User: The target is the Zn-dependent peptidase ImmA (M78 family) from Rhizobiaceae.

Target sequence: MLDEWGTIKSGMNLLPVDVAAIITRLGILYREEPMPREQSGYFRKQGSFFEIGVNSLESPQRKRFTAAHELGHYVLHRDMLEEGEHFDRLFGAAAKANPAYPFAPLHEIQANRFAADILMPADRVIQDFRQLEDLAGVAARYGVSRRAMRIRLESLGQLVPLD

Starting nanobody, numbered sequentially: QVQLVESGGGLVQAGDSLRLACAASGITEDFNYTGWFRQAPGKEREYIARIFRISGRTYYADSVKGRYTISRDNAKNTAYLQMNSLKPEDTANYYCAALAVYDFFDDKVWVAYWGQGTQVTVSS

Structure prediction before any mutation:
């Protein structure tokens, strides 16, 4: 049996990375459901299990990234949740107004870094970008937005021309 | 522990140039940008510029485009703000910030840490 990281890494073999499959193999409940425009997804604890939801109205690229972001909270921050706690991923003023939300901005930054790491593995993405030299093509191969791919590549030291 | 220390402020004449420096320590890979903001008396803090730490890509607010240049020296973990053709309305407290990408689907960034600021005063 693979441990938690072994399960995640084994799911990263094919592109685009199937984050929903990874989530399910870890024993986390995964749901896609319509949500308000301001909400991209959620992460919550239900008894002895966890649940990740993503807004079904979002693009495939957005849903993939949101799922990976919430998986990041599972991996890095799940010990911060009490039983029955439920947090929506919100933006702007709505996020700041949620007093029950336990994750500080640093935790959100860490979850975003985790999502980038699993969706766009550093060694593979650099190799593919150098070979293709086509931001849109690399983004499509990885199932992420061109903006997300540009940010990832530049975080890895690659200077990417604007489209 | 992230620490940001600004330097290079002072009193100058209109038309002069100044170079601000922001020495950083404790910055991790989670913080993609070093940024500069300013706050004039009685006003809210205003975004000026940011630089992607690893790649060197720069971004500028329209209010300073063409007059200010942000740069960095990787060996010193230091970002610089070169300010040219200074005007009295550039008078402000200038803050360095450590920034991270907040949402990969728009240009939002998160200000994670602030420096204490350095005062720039431009007399006419």
């Amino acid at each position: 049996m693979l441990d938690e990281w072994g399960t995640i890494k084994s799911g990263m073999n094919l592109l685009p990375v199937d984050v929903a499959a990874i989530i399910t193999r870890l024993g986390i409940l995964y749901r896609e459901e319509p949500m308000p425009r301001e909400q991209s997804g959620y992460f919550r604890k239900q008894g002895s299990f966890f649940e990740i939801g993503v807004n079904s109205l979002e693009s495939p690229q957005r849903k993939r990234f949101t799922a990976a972001h919430e998986l990041g909270h599972y991996v890095l921050h799940r010990d911060m949740l009490e039983e029955g706690e439920h947090f929506d991923r919100l933006f702007g003023a709505a996020a700041k107004a949620n007093p029950a939300y336990p994750f500080a901005p640093l935790h959100e930054i860490q979850a975003n870094r985790f999502a980038a790491d699993i969706l766009m593995p550093a060694d593979r993405v650099i190799q593919d970008f150098r070979q293709l030299e086509d931001l849109a093509g690399v983004a499509a191969r990885y199932g992420v937005s061109r903006r997300a791919m540009r940010i990832r590549l530049e975080s890895l030291g690659q200077l990417v021309p604007l489209d | 522990q992230v620490q940001l220390v600004e330097s290079g402020g002072g009193l100058v004449q209109a038309g002069d140039s100044l170079r601000l420096a922001c020495a950083a320590s404790g910055i991790t890979e989670d913080f993609n940008y070093t940024g500069w903001f300013r706050q004039a008396p009685g006003k809210e803090r205003e975004y000026i510029a940011r630089i992607f730490r690893i790649s060197g890509r720069t971004y500028y607010a329209d209010s300073v485009k063409g007059r200010y240049t942000i740069s960095r020296d990787n060996a010193k973990n230091t970002a610089y703000l070169q300010m040219n053709s200074l005007k009295p309305e550039d008078t402000a407290n200038y803050y360095c910030a450590a920034l991270a990408v907040y949402d990969f689907f728009d240009d939002k960034v998160w200000v994670a840490y602030w420096g204490q600021g350095t005062q720039v005063t431009v007399s006419s």

Reply: All structures and binding effects here are computed predictions, not measurements.

User: True or false: compared with the starting nanobody, F104Q changes predicted binding very little.

Reply: False; predicted binding improves, making this mutant the running best. In CDR3, F104 lies against target F65, N112, A116, A148 and I151. Glutamine stays beside A148 and hydrogen-bonds to target S145, while binder N32 gains a hydrogen bond to target S155. This partly polar site may suit an amide better than a ring.

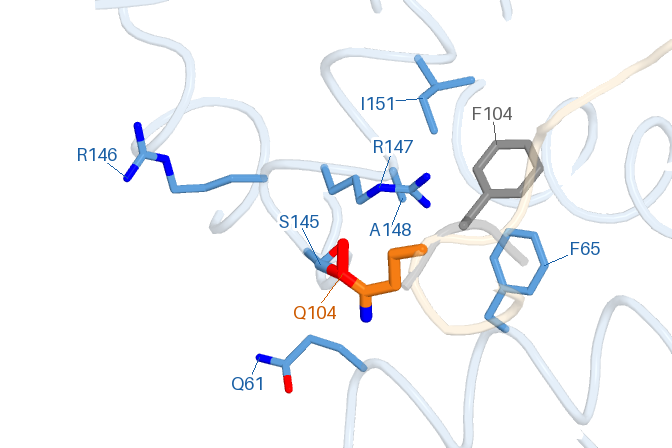
F104Q, with the old side chain gray, the new one orange, and target residues including F65, S145 and A148 blue. Only one of the repeated predictions is pictured each time, with dashes for its possible hydrogen bonds; the text counts only contacts that most of the models share.

User: Where does the R57I, V101D, Y102F mutant stand relative to the running best?

Reply: Far behind in predicted binding. Before the change, CDR2's R57 forms a salt bridge with target E154. In CDR3, V101 grazes target R147 and I151, and Y102 meets target N112 and R113. The mutant cannot be placed reliably, and no single substitution can take the blame.

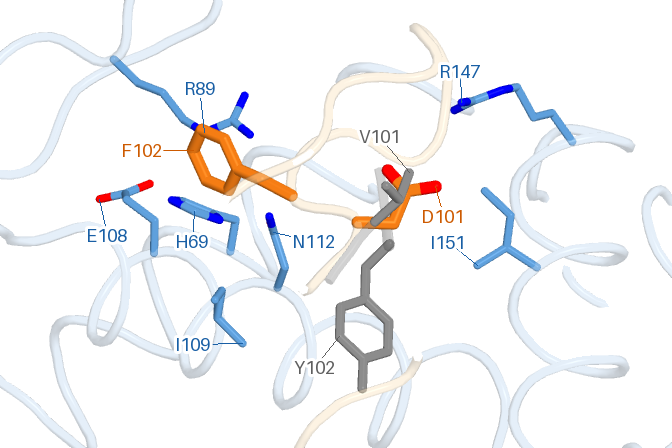
Y102F and V101D laid onto the earlier pose, near target N112, R147 and I151.

User: Choose one label for S55Y, R57V and D103W together: beneficial, detrimental or neutral.

Reply: Detrimental, by a large predicted margin. Binder S55 and R57 normally bond to target E154, while CDR3's D103 pairs with target R62 and R89. No dependable complex emerges, plausibly because the uncharged replacements remove salt bridges from both loops.

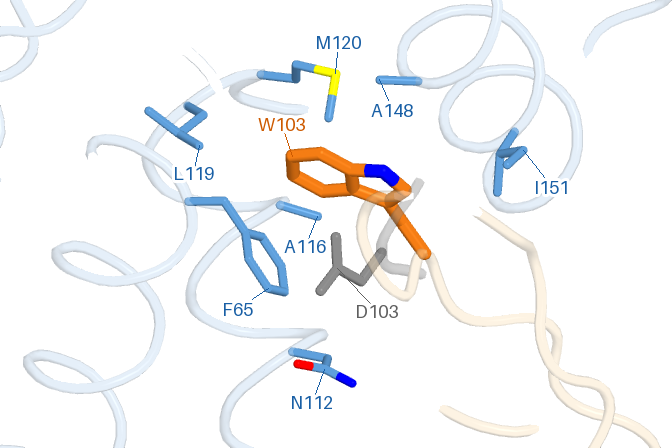
D103W with target F65, N112, A116 and I151.

User: Would the nanobody bind better or worse after R57I alone?

Reply: Much worse, the predictions say. Besides pairing with target E154, arginine hydrogen-bonds to the target's V160 backbone and touches L162. Isoleucine's short, nonpolar side chain can make neither polar interaction, which probably explains why no convincing pose remains.

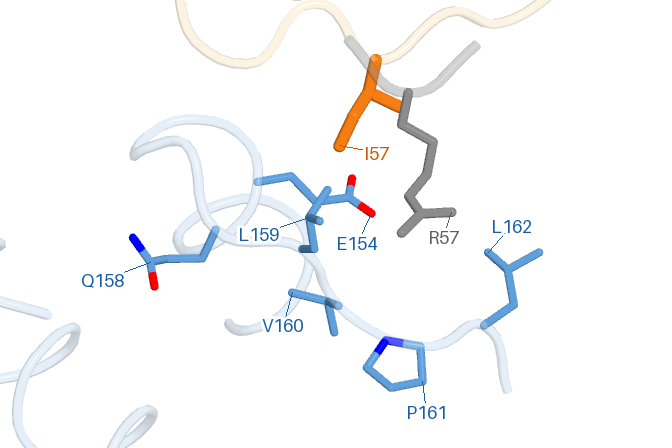
R57I beside target E154, V160 and L162.

User: True or false: F31H with A112V changes predicted binding very little.

Reply: True, so the running best stays. CDR1's F31 rests on target L106 and I109, whereas histidine finds no lasting partner. In CDR3, position 112 trades target L106 for I109. The pose shifts, and new contacts with target I151 and F91 may offset the losses.

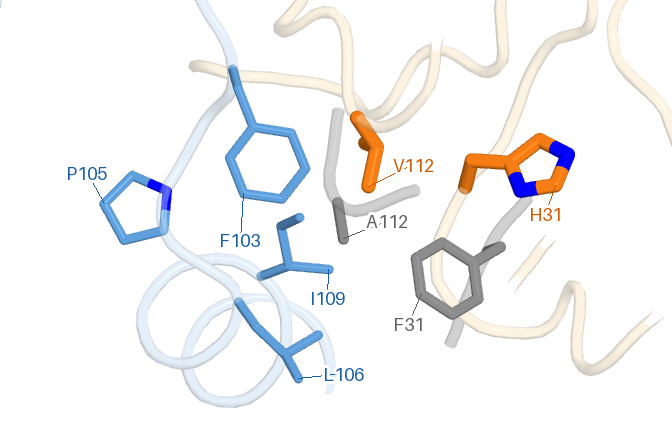
A112V and F31H near target P105, L106 and I109.

User: Where does the I54S, V101D, V109L mutant stand?

Reply: Ahead in predicted binding, and it becomes the running best. In CDR2, I54 only touches target S155 and G157, but serine hydrogen-bonds to the S155 backbone. Replacing the loosely engaged V101, aspartate forms a salt bridge with target R147, and its backbone bonds to target N112. CDR3 position 109 has no steady target contact before or after. The new polar bonds are a likely explanation, though no substitution is isolated.

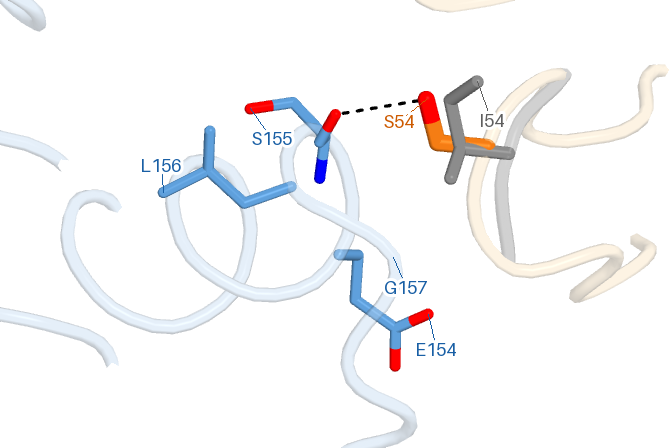
I54S beside target E154, S155 and G157.

User: Is R57I on this new background beneficial, detrimental or neutral?

Reply: Strongly detrimental in the prediction, again without a trustworthy pose. Arginine here holds target E154 and the V160 backbone while lying along L159 and L162. The bonds gained elsewhere apparently cannot replace that anchor.

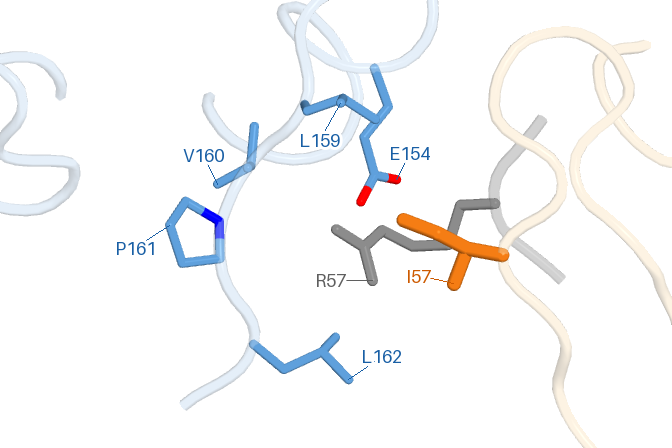
R57I with target E154, L159, V160 and L162.

User: Would binding be better or worse after D101N and A112G?

Reply: Neither; it is predicted to be similar, and the running best stands. Asparagine keeps contact with target I151 but loses the R147 salt bridge and the backbone bond to N112. Glycine gives up target L106. A new salt bridge between binder D30 and target R113 may compensate, so a charge at 101 looks dispensable.

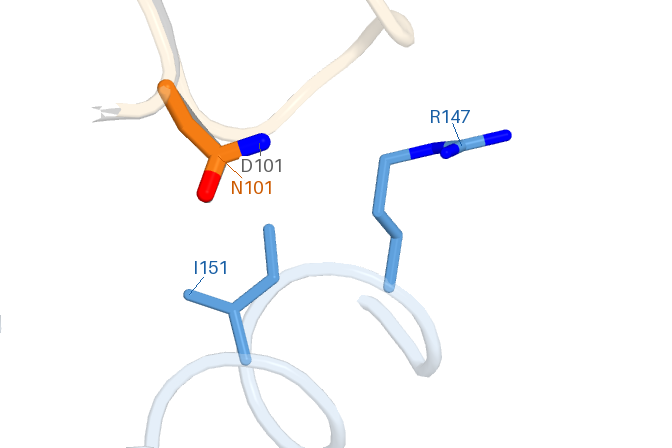
D101N beside target R147 and I151.

User: True or false: Q104L with A112D makes little difference to predicted binding.

Reply: False; predicted binding deteriorates sharply. Q104 sits among target F65, A148 and I151, and A112 touches target L106. The mutant's placement is too uncertain to read contacts from. Losing the amide or putting a charge beside leucine could each be responsible.

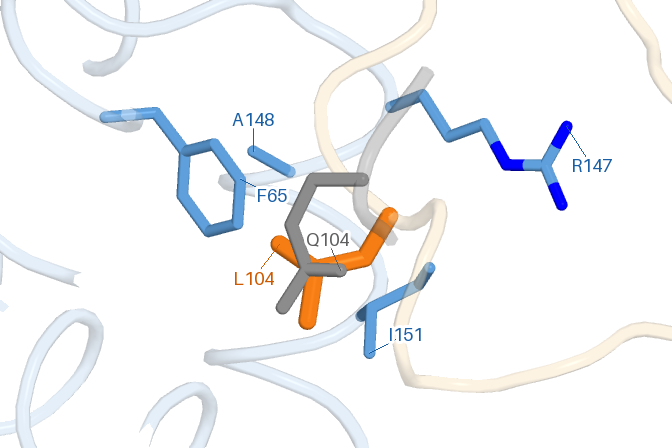
Q104L among target F65, R147, A148 and I151.

User: Where does Y102F with W110T stand against the running best?

Reply: Ahead, as modelled, and both substitutions carry forward. Removing the tyrosine hydroxyl costs a hydrogen bond to the target's L90 backbone, but phenylalanine meets target F91 and keeps its backbone bond to N112. In CDR3, threonine preserves tryptophan's contacts with target P105 and I109 while dropping E108. Ring-to-ring contact or reduced bulk may help, but their contributions cannot be separated.

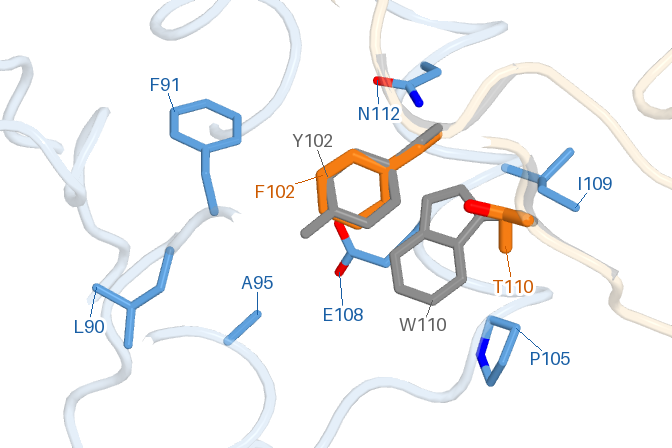
Y102F and W110T with target L90, F91, P105 and I109.

User: Which label fits F52M, R57I and A112D together: beneficial, detrimental or neutral?

Reply: Detrimental, with a large predicted loss and no reliable bound arrangement. CDR2's F52 normally covers target I151, E154 and S155, R57 pairs with E154, and A112 meets target L106. R57I is already very damaging alone, so this says little about the other substitutions.

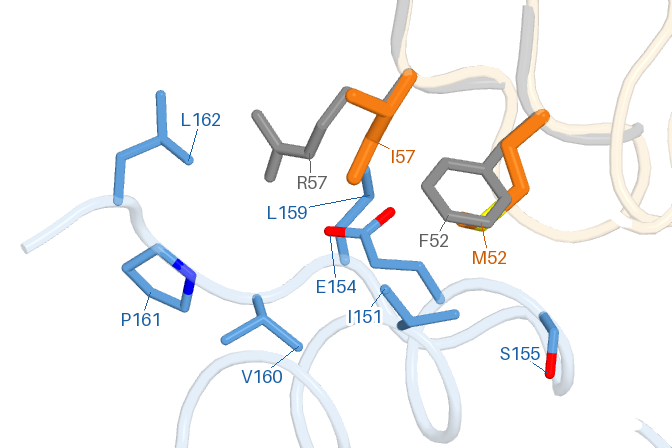
R57I and F52M laid onto the earlier pose, near target I151, E154 and V160.

User: Would the nanobody bind better or worse after F102W?

Reply: Worse, according to the prediction. Tryptophan leaves target F91, loses the backbone bond to N112, and instead lies against target N112, R113, A116 and S155. Binder D103 also loses its salt bridge with target R62. The larger ring may not fit where phenylalanine sits, disturbing its neighbors as it relocates.

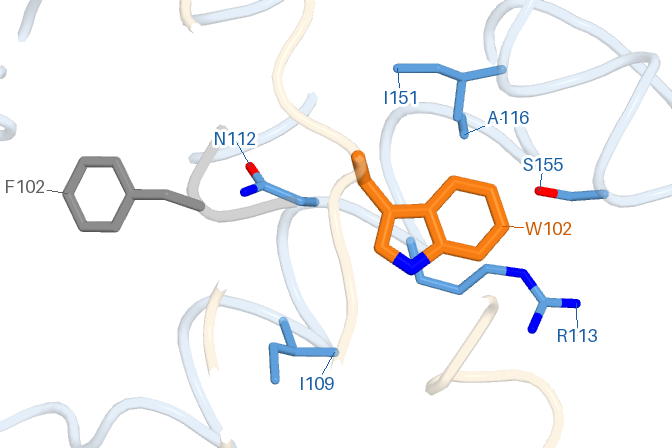
F102W, with the old binder laid onto the new pose, near target N112, R113, A116 and S155.

User: True or false: A112D alone changes predicted binding very little.

Reply: False; predicted binding falls steeply, leaving no credible pose. Alanine touches target L106, and a carboxylate there would probably shed water without gaining a partner. Valine and glycine are tolerated in their respective mutants, which points to charge more than size.

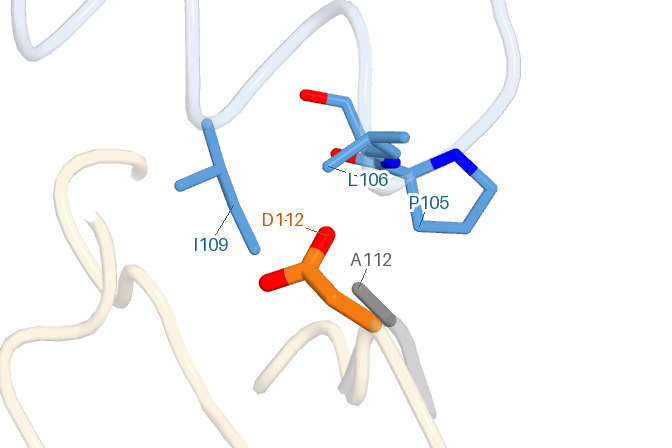
A112D laid onto the earlier pose, beside target P105, L106 and I109.

User: Where does the F52M, R57I, Q104L mutant stand?

Reply: Far behind the running best in predicted binding. Methionine loses target I151. Isoleucine still touches target E154, but without the salt bridge or the V160 bond, and binder S55 also lets go of E154. Leucine keeps glutamine's nonpolar contacts but loses the backbone bond to target R147. R57I could account for the drop by itself.

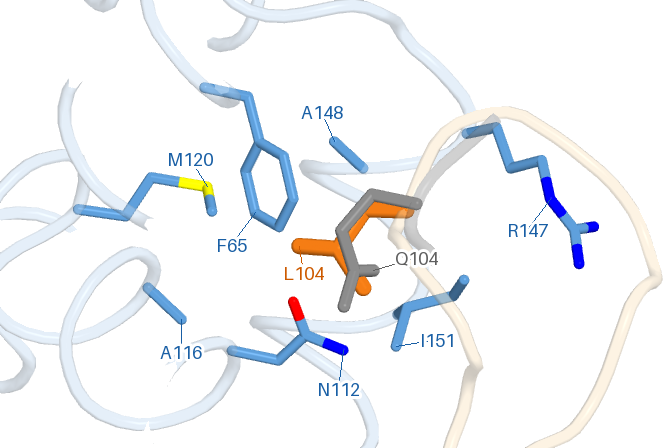
Q104L with target F65, R147, A148 and I151.

User: Choose a label for N32L: beneficial, detrimental or neutral.

Reply: Neutral in the prediction, so it is not kept. Either side chain at this CDR1 position only brushes target I151 and S155, which may be why its chemistry matters little. Elsewhere, binder F102 gains a backbone bond to target R89, while binder D30 leaves target Q110.

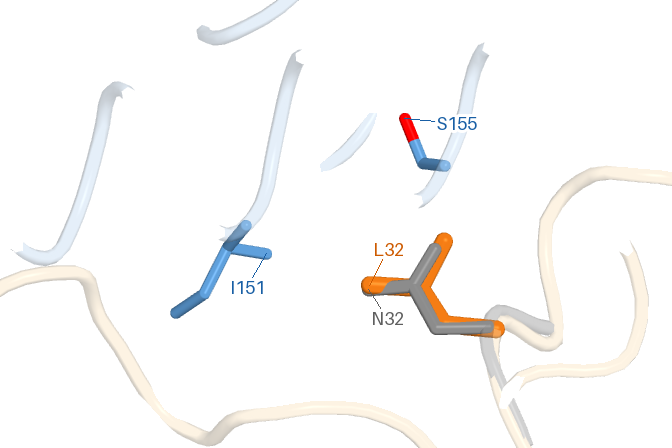
N32L near target I151 and S155.

User: Which design is best overall?

Reply: The one carrying I54S, V101D, Y102F, F104Q, V109L and W110T. It is predicted to bind far better than the start, with a confidently modelled interface.

Its sequence: QVQLVESGGGLVQAGDSLRLACAASGITEDFNYTGWFRQAPGKEREYIARIFRSSGRTYYADSVKGRYTISRDNAKNTAYLQMNSLKPEDTANYYCAALADFDQFDDKLTVAYWGQGTQVTVSS

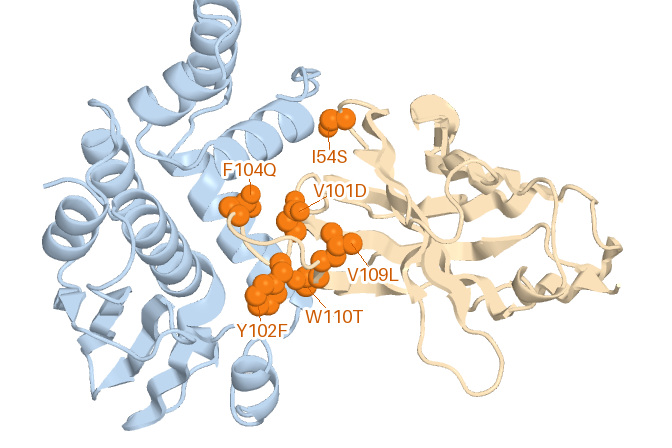
The final complex, with the target pale blue, the binder pale orange, and side chains that differ from the start as orange spheres.

User: What does this target want from a binder?

Reply: The predictions most clearly favor arginine at binder position 57, reaching target E154 and the V160 backbone. Nearby, serines at 54 and 55 supply hydrogen bonds, and F52 supplies an aromatic face.

In CDR3, the favored design sets acids against the target's arginines: D103 with R62 and R89, and D101 and D107 with R147, although the charge at 101 appears optional. Glutamine is preferred to phenylalanine at 104. Binder F102 and F105 provide rings for target F91 and F65, respectively. The target's hydrophobic P105, L106 and I109 patch takes uncharged side chains, including binder F31, A100, T110 and A112.

The predictions argue against isoleucine at 57, aspartate at 112 and tryptophan at 102. F52M and Q104L appear only alongside substitutions that are damaging alone, so their own effects remain unresolved.